Nanobody edits at a helix and loop of a Bacteroidales pyrophosphokinase

An exposed alanine, offering little more than a methyl group, lay at the centre of the nanobody's site on 2-amino-4-hydroxy-6-hydroxymethyldihydropteridine pyrophosphokinase from Bacteroidales. Its helix and a neighbouring loop formed most of the site. All structures, and all judgements of whether an edit helped, harmed or preserved binding, came from computation rather than measurement.

Target sequence: MSHYILSIGSNTPDKAGKMAEALQWLDREFGQITVSGIYATKAWSGNAPDYFNMVACVQSSLSAEEMNLKAKEFERSLGRTPQSKNNGSVPMDVDVVISDGTILRPEEYSRPYFTHGLSLIKQM

Starting nanobody: QVQLQESGGGLVQPGGSLRLSCAASGSISSLAFVGWYRQPPGKQREWVATIDSDGYTSYADSVKGRFAISRDNAKNTVYLQMNDLKPEDTAVYYCNALEETVLSWGQGTQVTVSS

Here is the predicted structure of the unmutated complex.
């Protein structure tokens, strides 16, 4: 069993619902989970809509590669397409950032929306 | 951790109304992101509606205009008012809530819409 820290976000008009679906997905797929809560962040591009974000710690026997594939499948199920990505529209984004203390995505790890969520988990 | 208990389910005719309650064992003023979900017979549980600590609400397309989520912090209860009920609304309805970092679920209440 490995511990994964995921960064999750949505900036579409129905983002509250998208994040609620992500909570259910996390619970169904991983069982016992720790989440930061859901918080709003400003889009870094300035013209894109604001995000709701969440950071989650989950346990899984899946490898990091398998975890990434599972995250991509979930993104597609909630409407992520090449066209939505090009338009700055992000119905669902799930990044596998940390595996057992190893930083898998250094650029994401350094983002304020991720460090904020990570700090909320660590306050527990 | 918070304990949640749904109530208010039952048998109702198409076009009818029901009000579901999700009662919390403690104060709900600190509960972020309280949601209603439903599991139709033989299907996966699906999201229905969400209310956050600021009172902002969101709804699944299938229930927009018919369902309304609200909260009463004094009674530590979140409600789901269901109007113009249809046979496809038949399901076990669950509430959940996020308390700090812990997601908690209720035990569910059955809603059956049948003539």
């Amino acid at each position: 069993m490995s511990h994964y820290i995921l960064s999750i976000g949505s900036n579409t008009p129905d983002k509250a619902g998208k994040m609620a679906e992500a909570l259910q997905w996390l619970d169904r797929e991983f069982g016992q989970i720790t989440v930061s809560g859901i918080y709003a962040t400003k889009a870094w591009s300035g013209n894109a809509p604001d995000y709701f974000n969440m950071v989650a710690c989950v346990q899984s026997s899946l490898s990091a590669e398998e975890m990434n594939l599972k995250a991509k499948e979930f993104e597609r199920s909630l409407g992520r397409t090449p066209q939505s990505k090009n338009n700055g529209s992000v119905p669902m984004d799930v990044d596998v950032v940390i595996s057992d203390g190893t930083i898998l995505r250094p650029e994401e790890y350094s983002r304020p929306y991720f460090t904020h969520g990570l700090s909320l988990i660590k306050q527990m | 951790q918070v304990q949640l208990q749904e109530s208010g389910g039952g048998l109702v005719q198409p076009g009818g109304s029901l009000r579901l309650s999700c009662a919390a064992s403690g104060s709900i003023s600190s509960l972020a992101f309280v949601g209603w979900y439903r599991q139709p017979p033989g299907k996966q549980r699906e999201w229905v509606a969400t209310i956050d600590s600021d009172g902002y609400t969101s709804y699944a397309d299938s229930v927009k205009g018919r369902f309304a989520i609200s909260r009463d912090n004094a009674k530590n209860t979140v409600y789901l008012q269901m109007n113009d009920l249809k046979p496809e609304d038949t399901a076990v309805y669950y509430c959940n809530a996020l308390e700090e970092t812990v997601l908690s679920w209720g035990q569910g209440t059955q809603v059956t819409v049948s003539s």

Residues were numbered sequentially along each chain, without an antibody numbering scheme. The alanine was target A20, and in the starting design it met binder F33 of CDR1 and framework residues Y37 and W47. Further along the helix, binder R45 hydrogen-bonded to target Q24 and formed a salt bridge with target D27, which also accepted a hydrogen bond from binder W105. CDR3 lay against the target loop around V35. Each design was made from, and compared with, the current lead, initially this starting nanobody.

The first design changed A to L at position 32, a CDR1 residue with no consistent target contact. Predicted binding was greatly reduced, and the nanobody could not be placed reliably. No lost contact explained this, although leucine may have disturbed the setting of the adjacent binder F33.

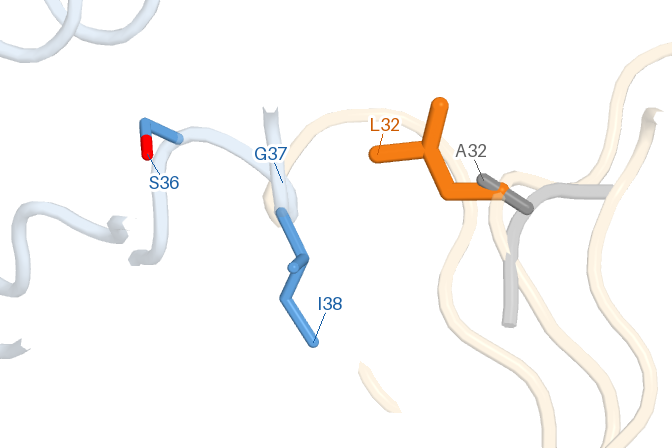
A to L at position 32, overlaid on the earlier pose near target S36, G37 and I38, with the old side chain gray, the new one orange and target residues blue. Dashes in these pictures mark polar contacts in a single prediction; the description keeps to bonds found in a majority of the models.

The next edit was F to L at position 33, whose ring rested on target A16, M19, A20 and I38. This design was a much poorer predicted binder and had no dependable pose. Leucine kept the hydrophobic character but probably could not cover the shallow patch as a broad ring did.

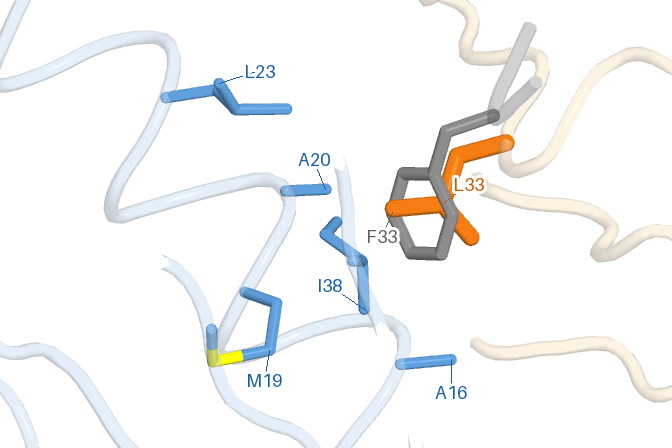
F to L at position 33, with target A16, M19, A20, L23 and I38.

In CDR3, L to V at position 103 shortened a side chain that only grazed target L23 and D27. The modelled interaction got far weaker, and no clear binding arrangement emerged. Leucine's reach may have mattered more than its light contact suggested.

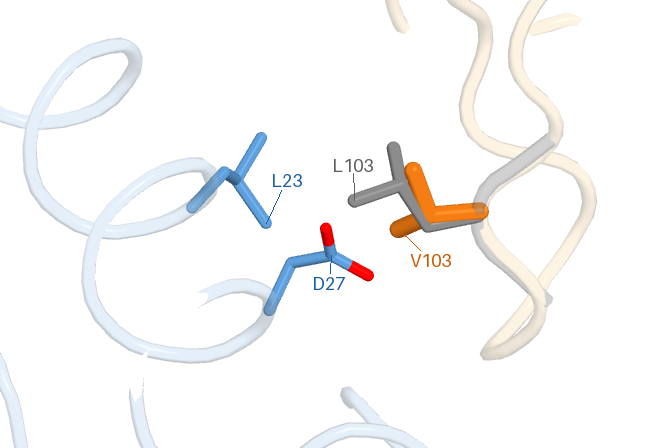
L to V at position 103, overlaid on the earlier pose beside target L23 and D27.

L to S at position 103 put a small polar residue in place of the same leucine near target L23 and D27. Predicted binding was reduced. The nanobody adopted a different pose, with serine brushing target I38 and Y39, which suggested that leucine helped to set the original orientation.

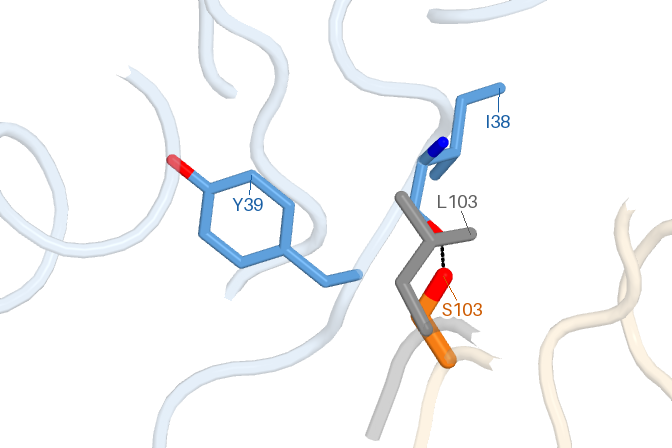
L to S at position 103 near target I38 and Y39, with the old binder overlaid on the new pose.

Also in CDR3, L to F at position 98 enlarged a residue lying against target V35 and G37. By the model, this design was much less likely to bind, and its placement was uncertain. Because glycine lets a partner approach the backbone closely, there may have been no spare room for a rigid ring.

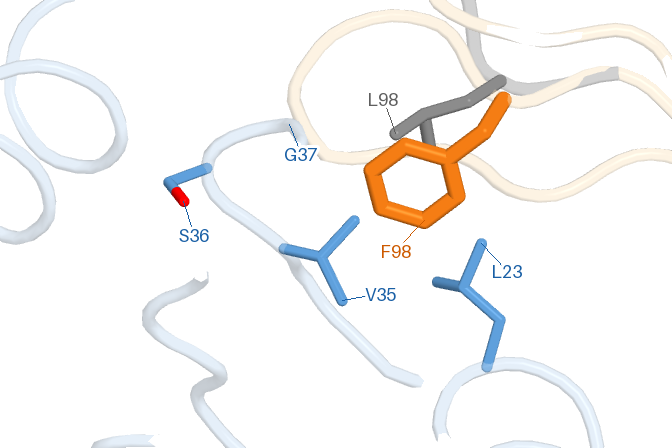
L to F at position 98, overlaid on the earlier pose with target L23, V35, S36 and G37.

In CDR2, S to W at position 58 replaced a serine that skimmed target A16 and G17. The edit was predicted to destabilize the complex severely. No reliable pose was found, possibly because the indole was too bulky to sit beside the start of the target helix.

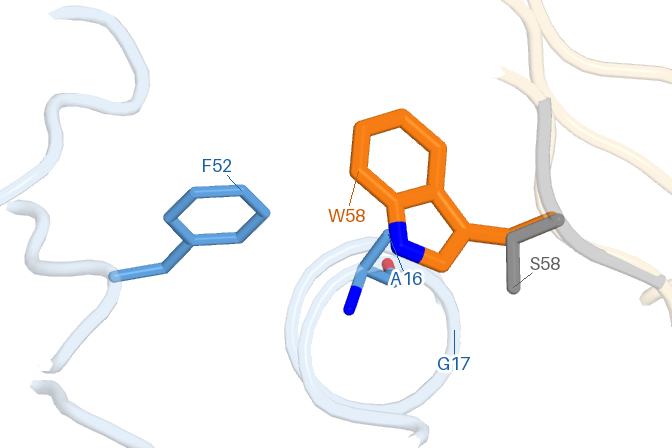
S to W at position 58, overlaid on the earlier pose with target A16, G17 and F52.

T to V at position 50 exchanged a hydroxyl for a methyl group on a CDR2 residue in faint contact with target A20. The modelled interaction got much stronger, and this design became the current lead. V50 sat against target A16 and A20. Elsewhere, binder Y56 gained contact with target A16 and a hydrogen bond to the backbone of target P13, while binder L103 settled onto target L23. Valine has nearly the shape of threonine, so the likely benefit was a fully nonpolar surface facing alanine side chains, which offer a hydroxyl no partner.

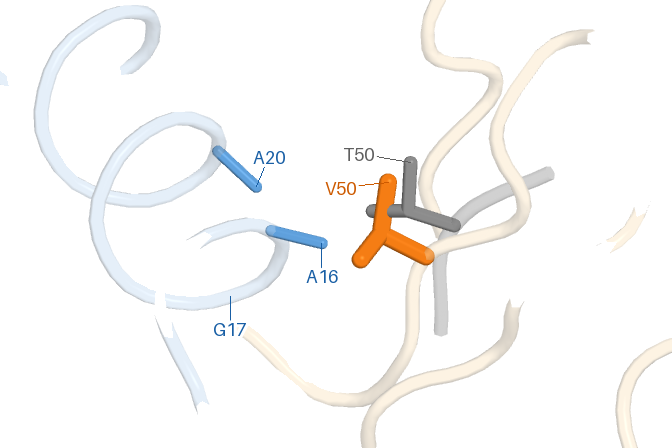
T to V at position 50, with target A16, G17 and A20.

T to G at position 101 removed a CDR3 side chain that touched target V35 and M124, at a residue whose backbone hydrogen-bonded to that of V35. Predicted binding was improved, and the edit was carried forward with V50 in the current lead. G101 kept the backbone hydrogen bond without the side-chain contacts. Glycine's flexibility may have allowed that bond to form with less strain.

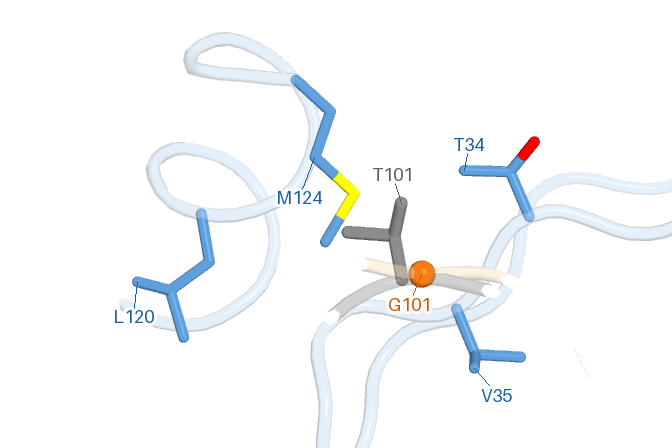
T to G at position 101, with target T34, V35, L120 and M124.

L to A at position 103 trimmed a leucine that now rested on target L23 and D27. The result was a far poorer predicted binder with no well-defined pose. A lone methyl group presumably could not span the distance to the helix.

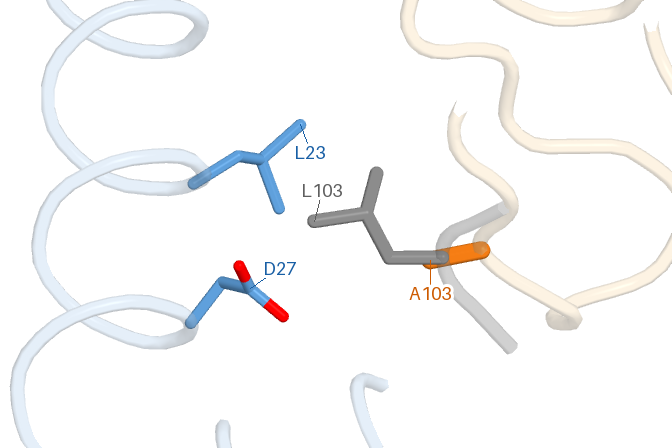
L to A at position 103, overlaid on the earlier pose with target L23 and D27.

F to M at position 33 substituted a flexible chain for the ring, which in the current lead covered target A16, M19, A20, L23 and I38. Predicted binding was sharply reduced. Methionine retained only I38, while binder Q44 lost contact with target R28, and binder L98 with target L23. As with leucine here, hydrophobicity seemed insufficient without the ring's shape.

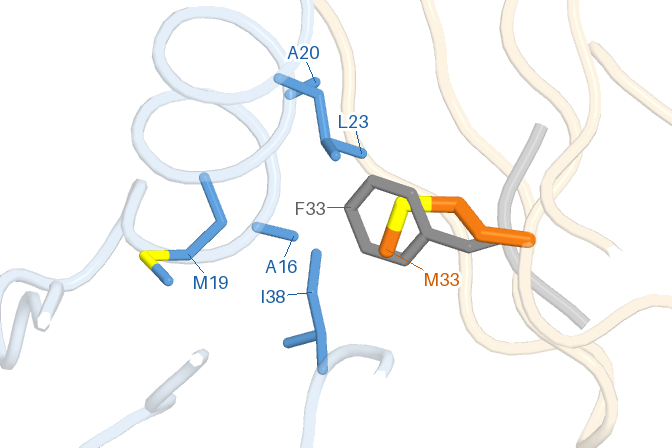
F to M at position 33, with target A16, M19, A20, L23 and I38.

L to E at position 103 introduced a negative charge where leucine met target L23 and D27. The model made this design far less likely to bind and gave it no trustworthy placement. Repulsion from D27 may have compounded the loss of nonpolar contact with L23.

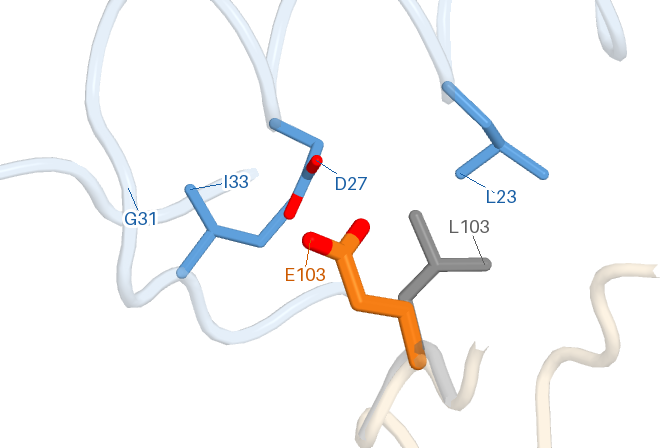
L to E at position 103, overlaid on the earlier pose with target L23, D27, G31 and I33.

L to V at position 103 was then tried with V50 and G101 present and the leucine seated on target L23 and D27. The modelled interaction got weaker. Valine made only glancing contact with target L23, I33 and V35. Binder L98 gained target I38 but lost L23, and binder Q44 left target R28. The penalty was milder than in the starting design, but valine again appeared too short.

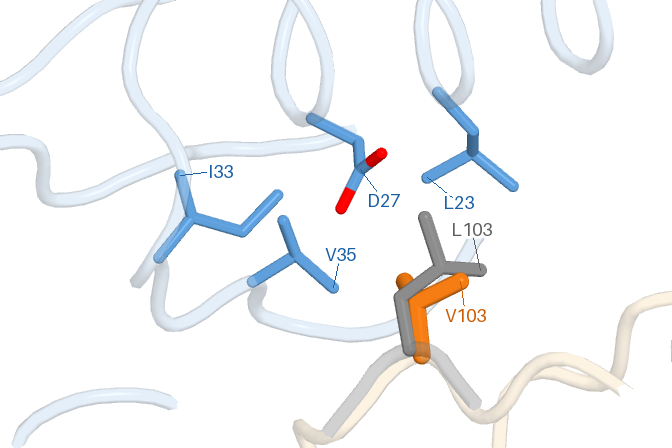
L to V at position 103, with target L23, D27, I33 and V35.

S to V at position 58 placed a branched, nonpolar residue where serine lightly touched target D14, A16 and G17. This was predicted to destabilize the complex greatly. Valine pressed against D14 alone, and a hydrocarbon was probably a poor neighbour for an acidic group that favors water or polar partners.

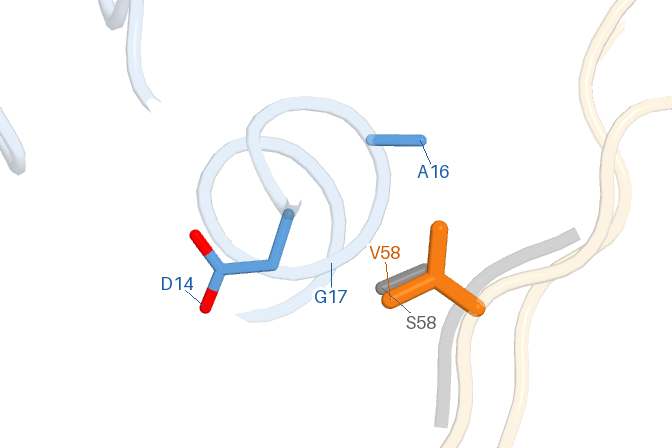
S to V at position 58, with target D14, A16 and G17.

V to I at position 50 added one carbon to the side chain facing target A16 and A20. The design was a much poorer predicted binder. Isoleucine kept A16 but lost A20, binder F33 and Q44 parted from target M19 and R28 respectively, and the salt bridge from binder R45 to target D27 disappeared. The extra bulk may have wedged the nanobody away from the helix.

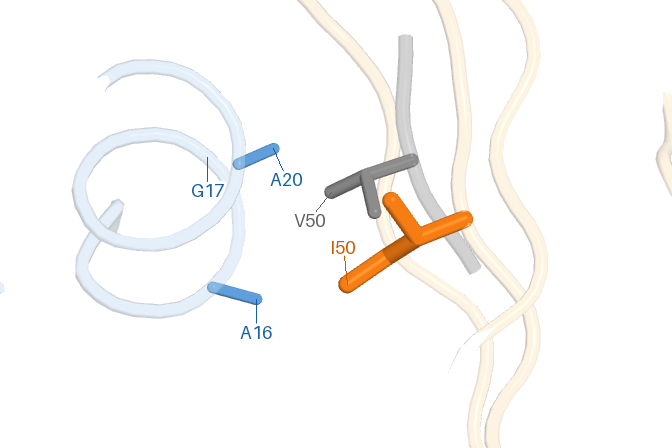
V to I at position 50, with target A16, G17 and A20.

G to A at position 101 added a methyl group to the residue that bonded, backbone to backbone, with target V35. Predicted binding was reduced. The hydrogen bond survived, but binder L103 lost target D27 and binder Q44 lost target R28. Since both alanine and threonine trailed glycine, this part of CDR3 probably fitted best without a side chain.

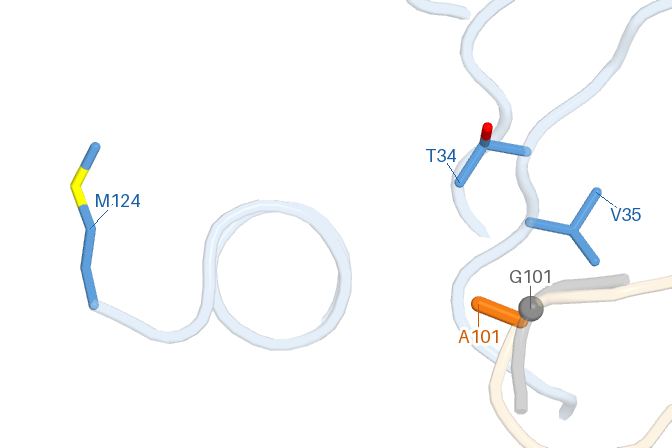
G to A at position 101, with target T34, V35 and M124.

S to Y at position 58 brought an aromatic ring to the spot bordering target D14, A16 and G17. By the model, the design was less likely to bind. Tyrosine reached target A16 and F52, but binder R45 lost its salt bridge to target D27, and binder F33 and Q44 lost target M19 and R28 respectively. Accommodating the ring apparently cost more across the interface than it gained locally.

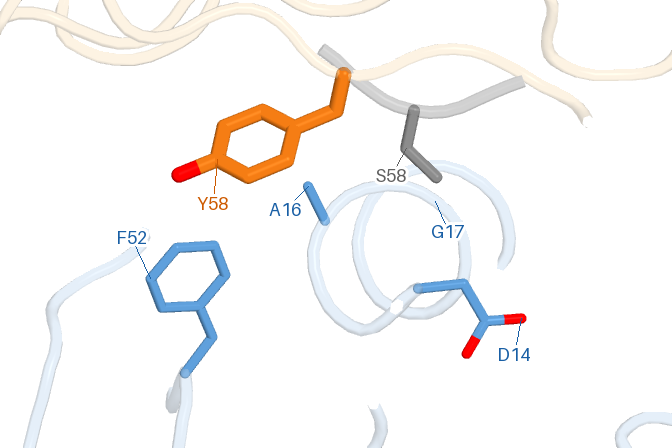
S to Y at position 58, with target D14, A16, G17 and F52.

D to Y at position 52 replaced a CDR2 aspartate in marginal contact with target F52. The modelled interaction became much weaker. Tyrosine lay against target A16 and I38 and hydrogen-bonded to the A16 backbone, while binder F33, Q44 and L98 lost target M19, R28 and L23 respectively. The new ring may have competed for the surface already occupied by binder F33.

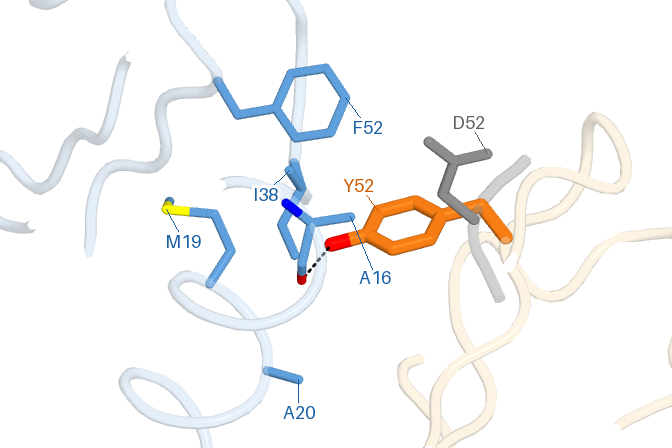
D to Y at position 52, with target A16, M19, A20, I38 and F52.

G to D at position 55 added a charge at a CDR2 residue with no lasting target contact. Predicted binding was essentially unchanged, and the current lead was retained. Aspartate also stayed clear of the target, presumably facing solvent, although binder L98 lost its contact with target L23.

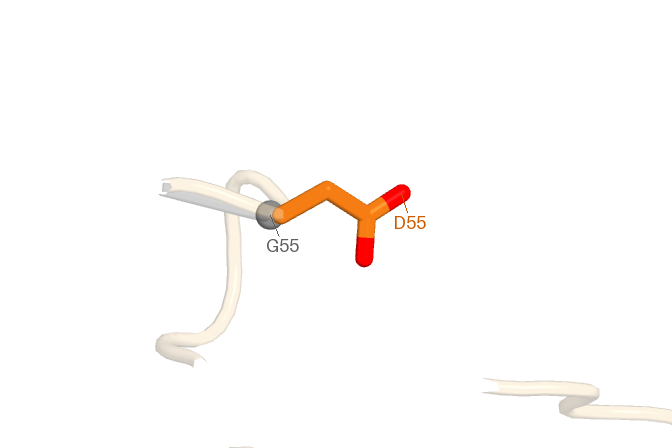
G to D at position 55, with no target residue near enough to be drawn.

F to N at position 33 put a small amide in place of the ring spanning target A16, M19, A20, L23 and I38. The edit was predicted to destabilize the complex strongly. Asparagine touched only I38, and binder Q44 and L103 came away from target R28 and L23 respectively. It probably lacked both the area and the nonpolar character suited to this patch.

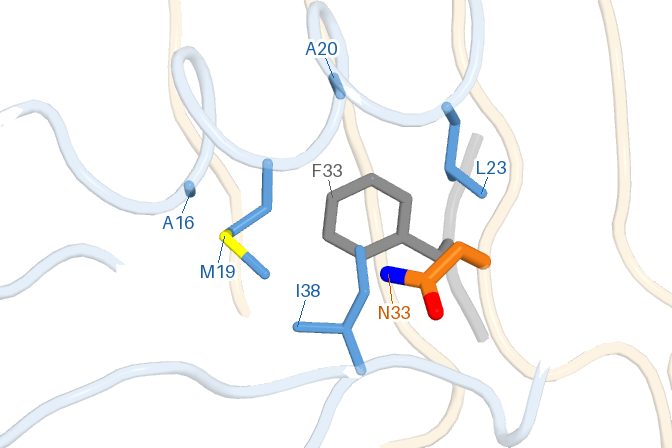
F to N at position 33, with target A16, M19, A20, L23 and I38.

The best design overall combined T to V at position 50 with T to G at position 101. It was a far better predicted binder than the starting nanobody, and its interface was modelled with confidence.

Final nanobody: QVQLQESGGGLVQPGGSLRLSCAASGSISSLAFVGWYRQPPGKQREWVAVIDSDGYTSYADSVKGRFAISRDNAKNTVYLQMNDLKPEDTAVYYCNALEEGVLSWGQGTQVTVSS

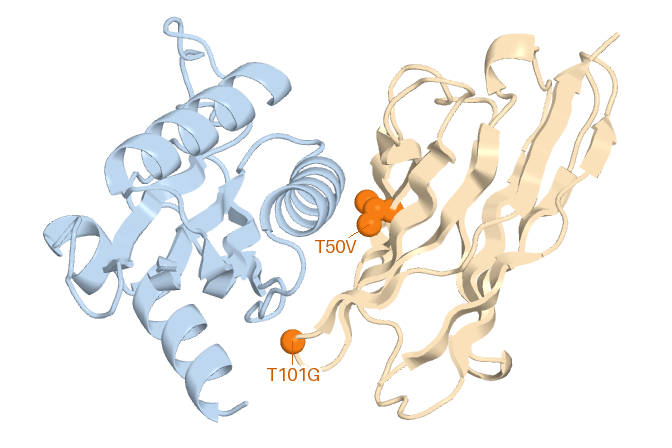
The whole final complex, with the target pale blue, the binder pale orange and side chains that differ from the start as orange spheres.

The predictions favored a closely fitted nonpolar surface over the target helix. Phenylalanine at binder position 33 covered the patch around target A20 better than leucine, methionine or asparagine. Position 50 called for valine against target A16 and A20, with threonine apparently too polar and isoleucine too large. In CDR3, the preferred residues were leucine at 98 against target L23, V35 and G37, leucine at 103 against target L23 and D27, and glycine at 101 for the backbone bond to target V35. Binder framework residues Y37, Q44, R45, W47 and W105 completed the interface, including its polar bonds to target A20, Q24 and D27, but were never edited, so their preferences remained untested.

The predictions argued against enlarging binder positions 32, 52, 58 or 98, and against shortening or charging position 103. Larger residues sometimes made new contacts while established ones were lost, so the model favored matching polarity and shape to this site over adding bulk.